# Mutating a minibinder against a bacterial acyl-CoA dehydrogenase/oxidase domain

The target was a bacterial acyl-CoA dehydrogenase/oxidase N-terminal domain-containing protein.

Target sequence: MTGSETLESVAETHLTASDILARAKDLVPVLRERAADIEAARRLPADVVELLREAGVFRMAVPVSWGGPGMTSAQQTEVVEVLANGDASAAWCAMIGMDSGIYSHDHE

Starting binder sequence: QSLEDIYKFFDDDDDSRRFFYFVDKMLAENGDPKRLRRILKKIYNKFKDEPSPAIEFIGFFINN

Co-folded model of the target and the binder:
Amino acid sequence: MTGSETLESVAETHLTASDILARAKDLVPVLRERAADIEAARRLPADVVELLREAGVFRMAVPVSWGGPGMTSAQQTEVVEVLANGDASAAWCAMIGMDSGIYSHDHE
Amino acid sequence: QSLEDIYKFFDDDDDSRRFFYFVDKMLAENGDPKRLRRILKKIYNKFKDEPSPAIEFIGFFINN
């Protein structure tokens, strides 16, 4: 249980597997709206990346011992498919970004 | 950490290695291979005109 008052520090670092899935589902309409712009630019806009980070997507592979949500591979794949239903580029970004932990502000 | 690194998902061999690691891990841990295949089909259909090791692997994987 955290006492943090910022959305970023409360939501992202202490999200459960079900929280992350729910937030990913909430992003689908946004991803669908932005998909043509993403394809044309051949990159994910910074605001879209920030939305993914705030949903906890980049922390899904972080184990409990490192302060992560402790998600199974099946749970991670479920979230990635939800993102792919919005836009395949977001699913790609999640797959390549979640392994490193570099998009998490909690790593040392 | 620069957010710019997150945007370079088509032009970096490191992205291909990270992608391959993710796929390999999901298959090794029984991470729902039917769902993974559906994800990869969507990625392939969007990016199949982008020659990269990851996209070539996806084409092979979803067709075998």

All structures and outcomes here were predicted computationally, and none was checked by experiment.

## The N-terminal loop and the helical face

With p.Tyr7Phe and p.Ile43Tyr together, interaction with the target was predicted to be strongly disfavoured, and the starting design remained the incumbent. The binder's Tyr7 had rested against target Ala46 and Val49, and its Ile43, in helix 2, against target Trp92. The mutant could not be placed reliably. A bulky tyrosine may have crowded Trp92, but that effect could not be separated from the loss of the hydroxyl at position 7.

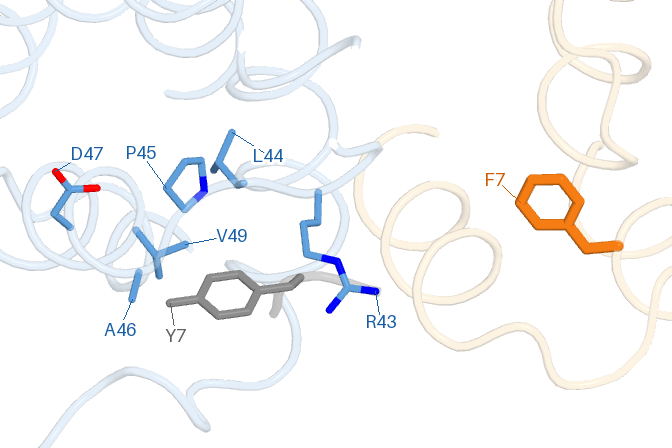
The p.Tyr7Phe mutation laid onto the earlier pose near target Ala46 and Val49, with the old side chain gray, the new one orange and target residues blue. Dashes in these pictures mark polar contacts in a single prediction; only those that persist from model to model count as bonds in the text.

The p.Glu4Ile mutant's predicted binding outperformed the incumbent's, and it became the new incumbent. Glu4, in the binder's N-terminal loop, had made no lasting contact, and isoleucine only grazed target Arg43. So faint a touch did little to explain the gain.

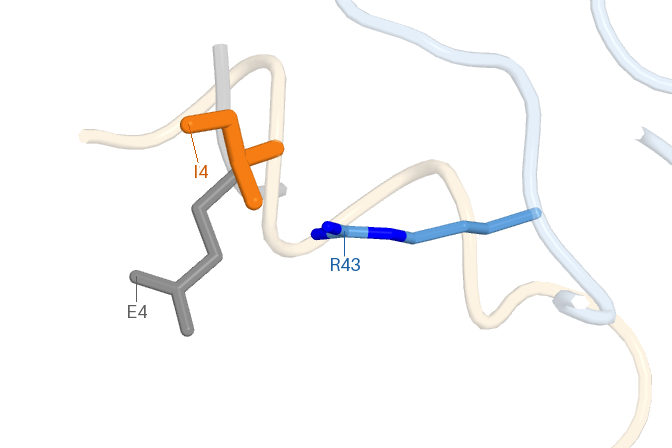
The p.Glu4Ile mutation beside target Arg43.

For the mutant combining p.Asp12Ser and p.Asp15Ser, the computed result was rough parity with the incumbent, which was retained. Binder position 12 had no persistent contact as either residue. In helix 1, Asp15 had leaned on target Ile96, whereas serine merely brushed Ile96 and Trp92. The binder's Arg18 gained a hydrogen bond to the Ile96 backbone, perhaps offsetting the lighter packing.

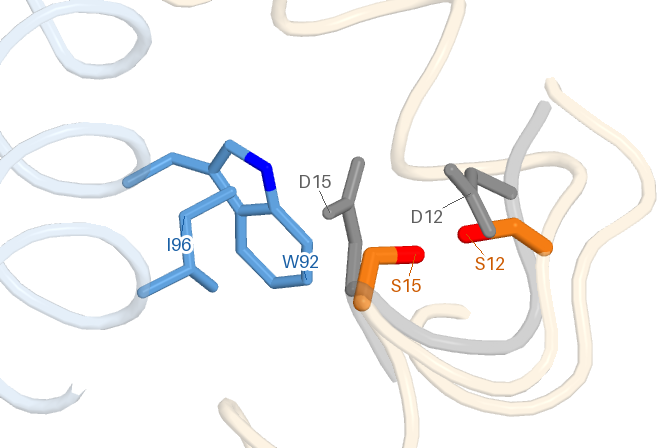
The p.Asp12Ser and p.Asp15Ser mutations, with target Trp92 and Ile96.

The prediction for p.Lys42Ile was a probable wash, so it was not kept. Both side chains lay against target Ala84 from helix 2, suggesting that lysine's hydrocarbon stem supplied this contact and isoleucine could stand in for it. Elsewhere, the binder's Ile39 gained packing against target Thr77, while its Lys46 lost a hydrogen bond to target Ser89.

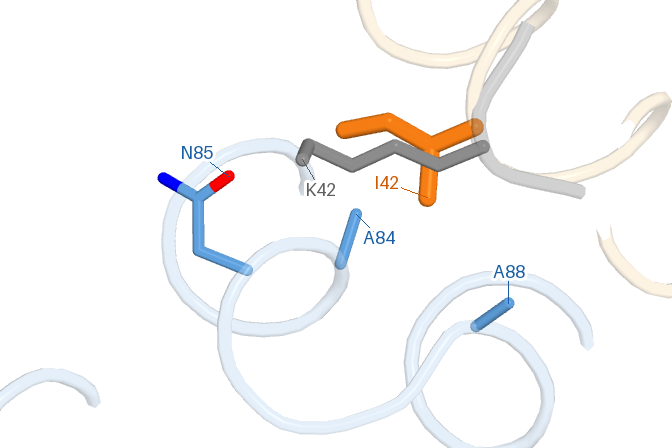
The p.Lys42Ile mutation near target Ala84, Asn85 and Ala88.

## The loops and helix 3, with a site in helix 1

Predicted binding by the p.Glu50Lys mutant trailed that of the incumbent, and it was discarded. Glu50, in the loop after binder helix 2, had formed a salt bridge with target Arg42. Lysine still touched that arginine but brought a positive charge next to it, probably turning attraction into repulsion.

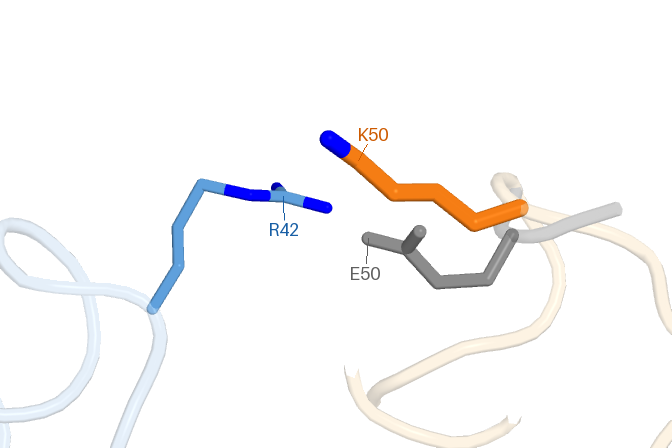
The p.Glu50Lys mutation beside target Arg42.

Under p.Ile55Met, the modelled interaction was essentially unaffected, and the incumbent stood. Neither side chain at this position in binder helix 3 engaged the target consistently, so exchanging one hydrophobic residue for another presumably left the interface as it was.

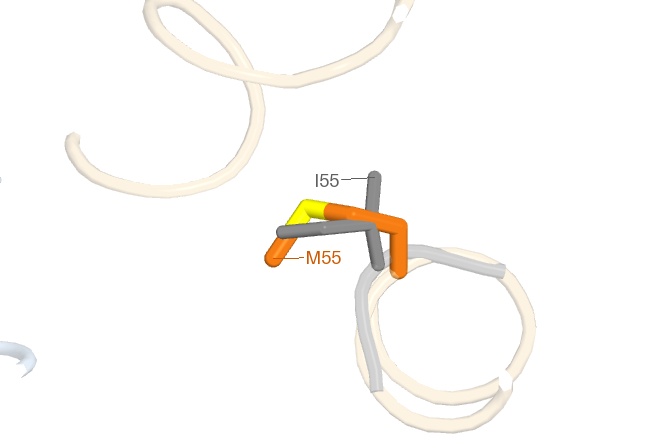
The p.Ile55Met mutation, with no target residue close enough to draw.

The mutant carrying p.Phe10Pro and p.Tyr21Ile was predicted to outperform the incumbent and replaced it, bringing p.Glu4Ile along. The binder's Phe10 had lain against target Trp92. Proline gave up that contact, and the neighbouring Phe9 lost its own contact with Trp92. In helix 1, Ile21 met target Asp99 as tyrosine had. These contacts did not explain the gain. Proline may have restrained the loop, but neither mutation was tested alone.

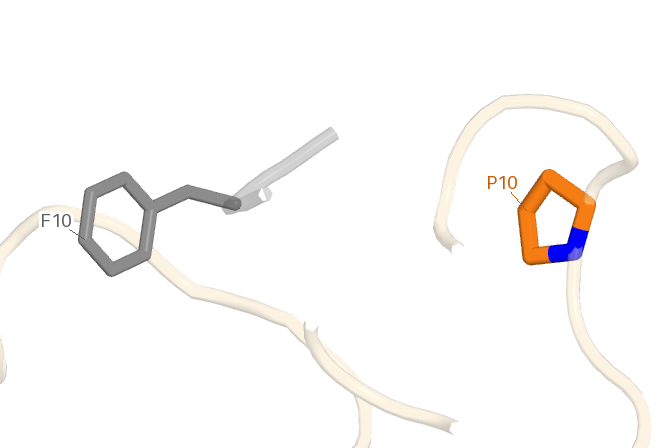
The p.Phe10Pro mutation, with the old binder laid onto the new pose and no target residue close enough to draw.

For p.Asp32Ala, the computed result was a large loss relative to the incumbent, and the mutant was rejected. Asp32, in the loop between binder helices 1 and 2, had touched target Ala74, and alanine did not. The pose shifted, the binder's Gly31 lost its backbone hydrogen bond to target Thr77, and its Leu40 came against target Met95. Aspartate often caps the start of a helix, so it may have organized this turn as well as touching the target.

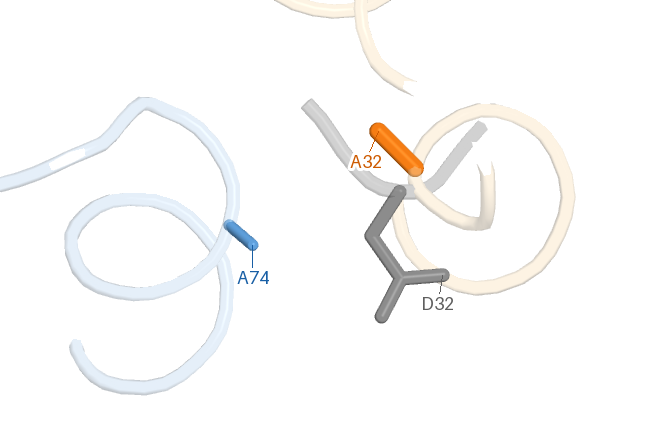
The p.Asp32Ala mutation near target Ala74.

## Helix 2 and the loops before it

The prediction for p.Ile39His with p.Lys42Trp was a probable severe impairment, and neither was adopted. The binder's Ile39 had nestled among target Thr77, Val80 and Glu81, with its Lys42 against target Ala84. No dependable pose emerged for the mutant. A polar ring at position 39 or a large indole at 42 could each have spoiled the close fit between helices.

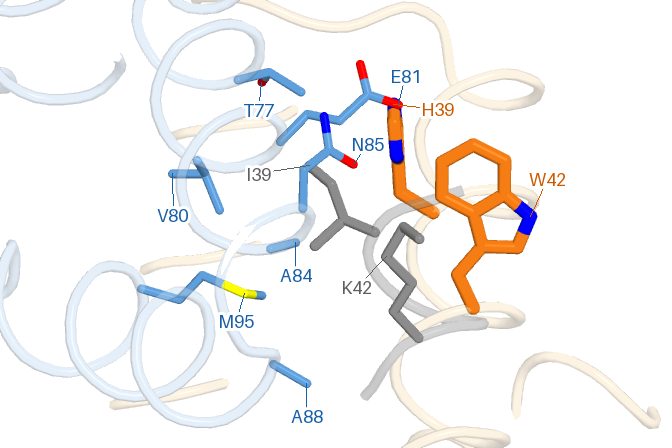
The p.Ile39His and p.Lys42Trp mutations laid onto the earlier pose near target Thr77, Val80, Glu81 and Ala84.

Modelled binding by the p.Lys34Arg mutant fell behind that of the incumbent, which stayed in place. This helix 2 position kept its charge and had no stable target contact before or after, so the contacts left the loss unexplained.

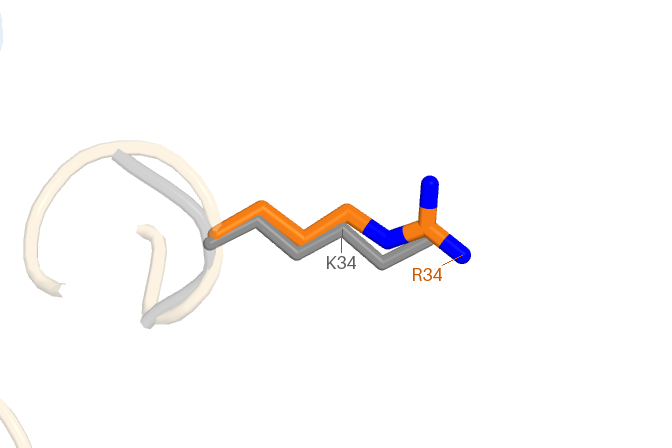
The p.Lys34Arg mutation, with no target residue close enough to draw.

With p.Ile39Arg, interaction was predicted to be heavily disfavoured, and the mutation was dropped. Again the model found no trustworthy pose, this time with only binder position 39 altered. Although target Glu81 offered an opposite charge, the site formed with target Thr77 and Val80 apparently needed a compact nonpolar side chain. That reading also fitted the earlier histidine mutant.

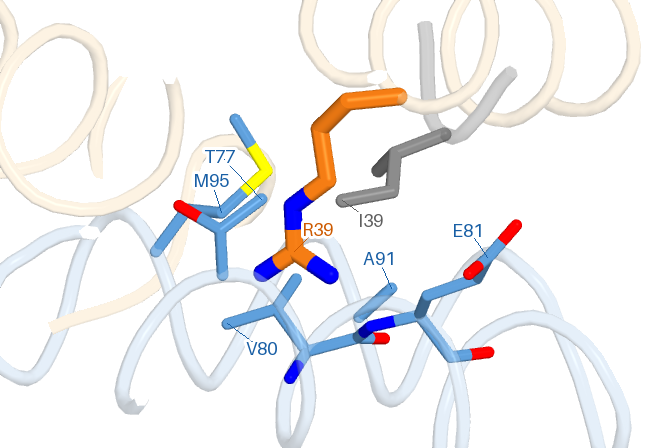
The p.Ile39Arg mutation laid onto the earlier pose near target Thr77, Val80 and Glu81.

The mutant combining p.Ile6Glu and p.Asp32Ala greatly underperformed the incumbent in predicted binding and was set aside. The binder's Ile6 had no regular contact in the incumbent, and glutamate just skimmed target Arg43. Ala32 again lost touch with target Ala74, and the backbone hydrogen bond from binder Gly31 to target Thr77 disappeared, although binder Lys42 reached target Asn85. The earlier result for p.Asp32Ala alone was enough to account for such a loss.

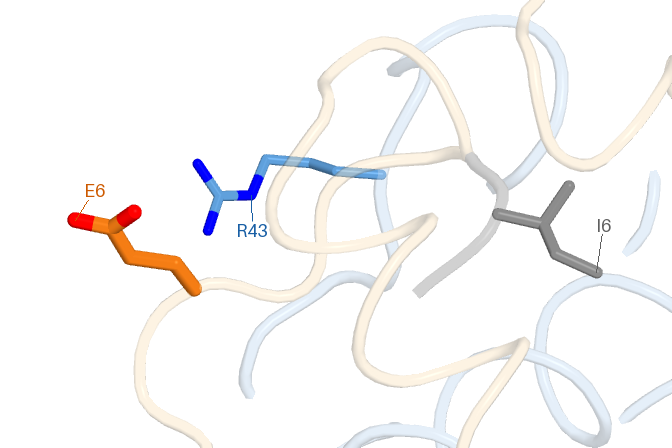
The p.Ile6Glu mutation beside target Arg43, with the old binder laid onto the new pose.

## Helices 1 and 2 along the target surface

For p.Phe47Leu, the computed result was a loss relative to the incumbent, which was kept. In binder helix 2, Phe47 had spanned target Ser89 and Trp92, but leucine reached only Trp92. The binder's Lys46 picked up contact with target Glu39, apparently too little to replace the coverage of the broad, flat ring.

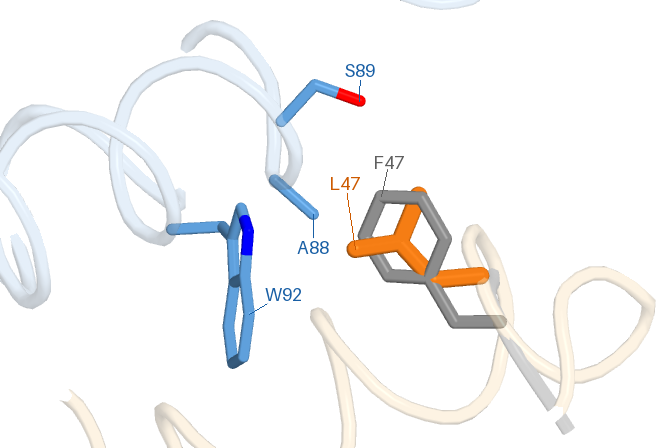
The p.Phe47Leu mutation near target Ala88, Ser89 and Trp92.

Pairing p.Asp32Ala with p.Lys42Ile gave a probable large impairment in the model, leaving the incumbent unchanged. The binder's Ala32 traded contact with target Ala74 for a glancing touch on Thr77, while its Ile42 kept target Ala84 and added Ala88. Since p.Lys42Ile had been neutral on an earlier incumbent, the missing aspartate was the likelier cause.

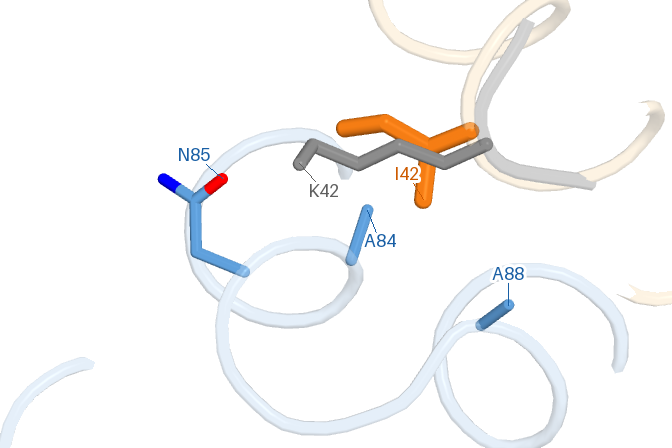
The p.Lys42Ile mutation of this double mutant, near target Ala84, Asn85 and Ala88.

Predicted binding by the p.Arg38Phe mutant lagged far behind that of the incumbent, and it was not carried forward. Arg38, in binder helix 2, had formed a salt bridge with target Glu81. Phenylalanine lay against target Glu81 and Asn85 but could neither balance the charge nor donate hydrogen bonds. On this polar patch, packing seemed a poor substitute for an ion pair.

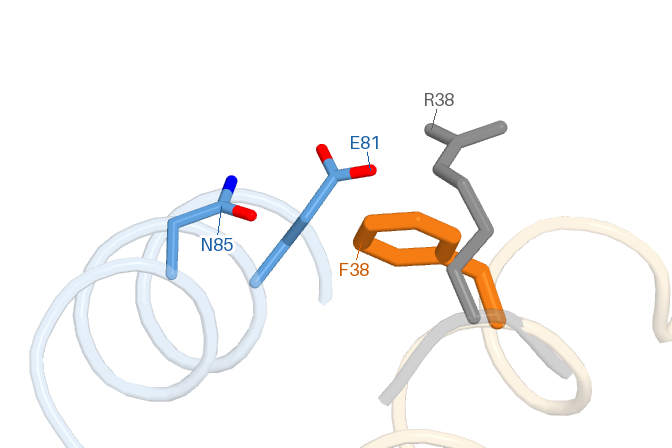
The p.Arg38Phe mutation beside target Glu81 and Asn85.

Under p.Asp15Tyr and p.Phe47Tyr together, the modelled interaction was strongly disfavoured, and the incumbent remained. The binder's Asp15 had touched target Trp92 and Ile96, whereas Tyr15 kept only Ile96. Its Tyr47 hydrogen-bonded to target Ser89 but lost the packing that phenylalanine had made against Ser89 and Trp92. Both positions thus withdrew from the tryptophan, a plausible cause, though their shares were unknown.

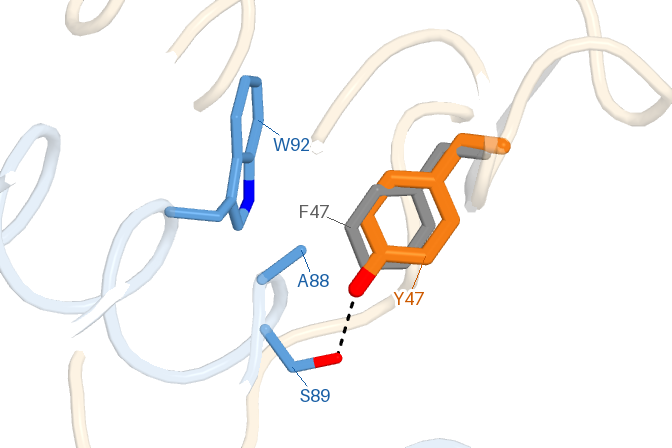
The p.Phe47Tyr mutation near target Ala88, Ser89 and Trp92.

The mutant with p.Asp15Arg and p.Arg18Lys underperformed the incumbent in predicted binding and was rejected. Both new side chains in binder helix 1 still met target Ile96, but position 15 no longer touched target Trp92. Farther along, binder Lys25 lost its hydrogen bond to target Gln76, and binder Glu29 its packing against target Ser73. The helix may have sat less well, though neither mutation could be singled out.

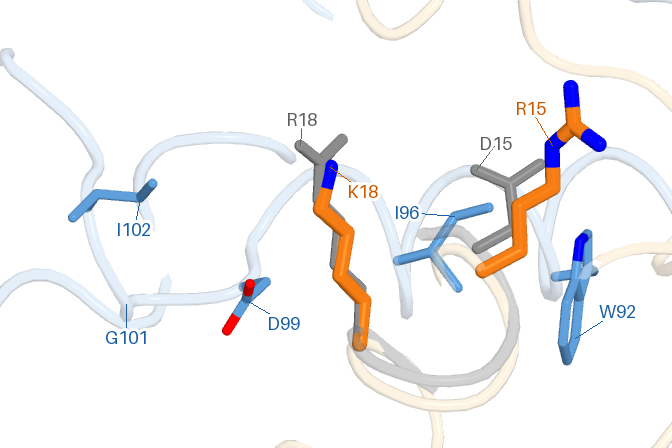
The p.Asp15Arg and p.Arg18Lys mutations near target Trp92, Ile96 and Asp99.

## The resulting design and what the target favoured

The best design carried p.Glu4Ile, p.Phe10Pro and p.Tyr21Ile. It was predicted to bind far better than the start, with a confidently modelled interface.

Final binder sequence: QSLIDIYKFPDDDDDSRRFFIFVDKMLAENGDPKRLRRILKKIYNKFKDEPSPAIEFIGFFINN

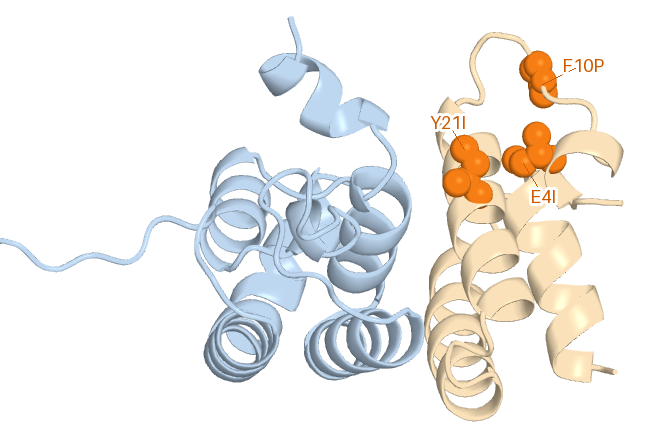
The whole final complex, with the target pale blue, the binder pale orange and the side chains that differ from the start as orange spheres.

The predictions favoured a nonpolar centre over target Trp92, Met95 and Met98, supplied by binder Phe19, Phe22, Ile43, Phe47 and Ala54. Position 47 did best as phenylalanine, and position 39 as a compact hydrophobic residue against target Thr77, Val80 and Glu81. Binder Asp15 and Arg18 covered target Ile96, with serine apparently tolerated at 15, and position 42 accepted lysine or isoleucine against target Ala84.

Around this centre, the predictions favoured complementary charges: binder Arg38 with target Glu81, and binder Glu50 with target Arg42. The salt bridges from binder Arg35 to target Glu81 and from binder Lys46 to target Asp87 were also present but never tested by mutation. The binder's Gly31–Asp32 turn, against target Thr77 and Ala74, fared best with its aspartate intact.

The changes to avoid, on these predictions, were breaking the tested ion pairs, putting a polar or charged side chain at binder position 39, trimming Asp32 to alanine, and weakening the helices' packing on target Trp92. The predicted gains came from the N-terminal loop and possibly position 21, while the central helical contacts were preserved.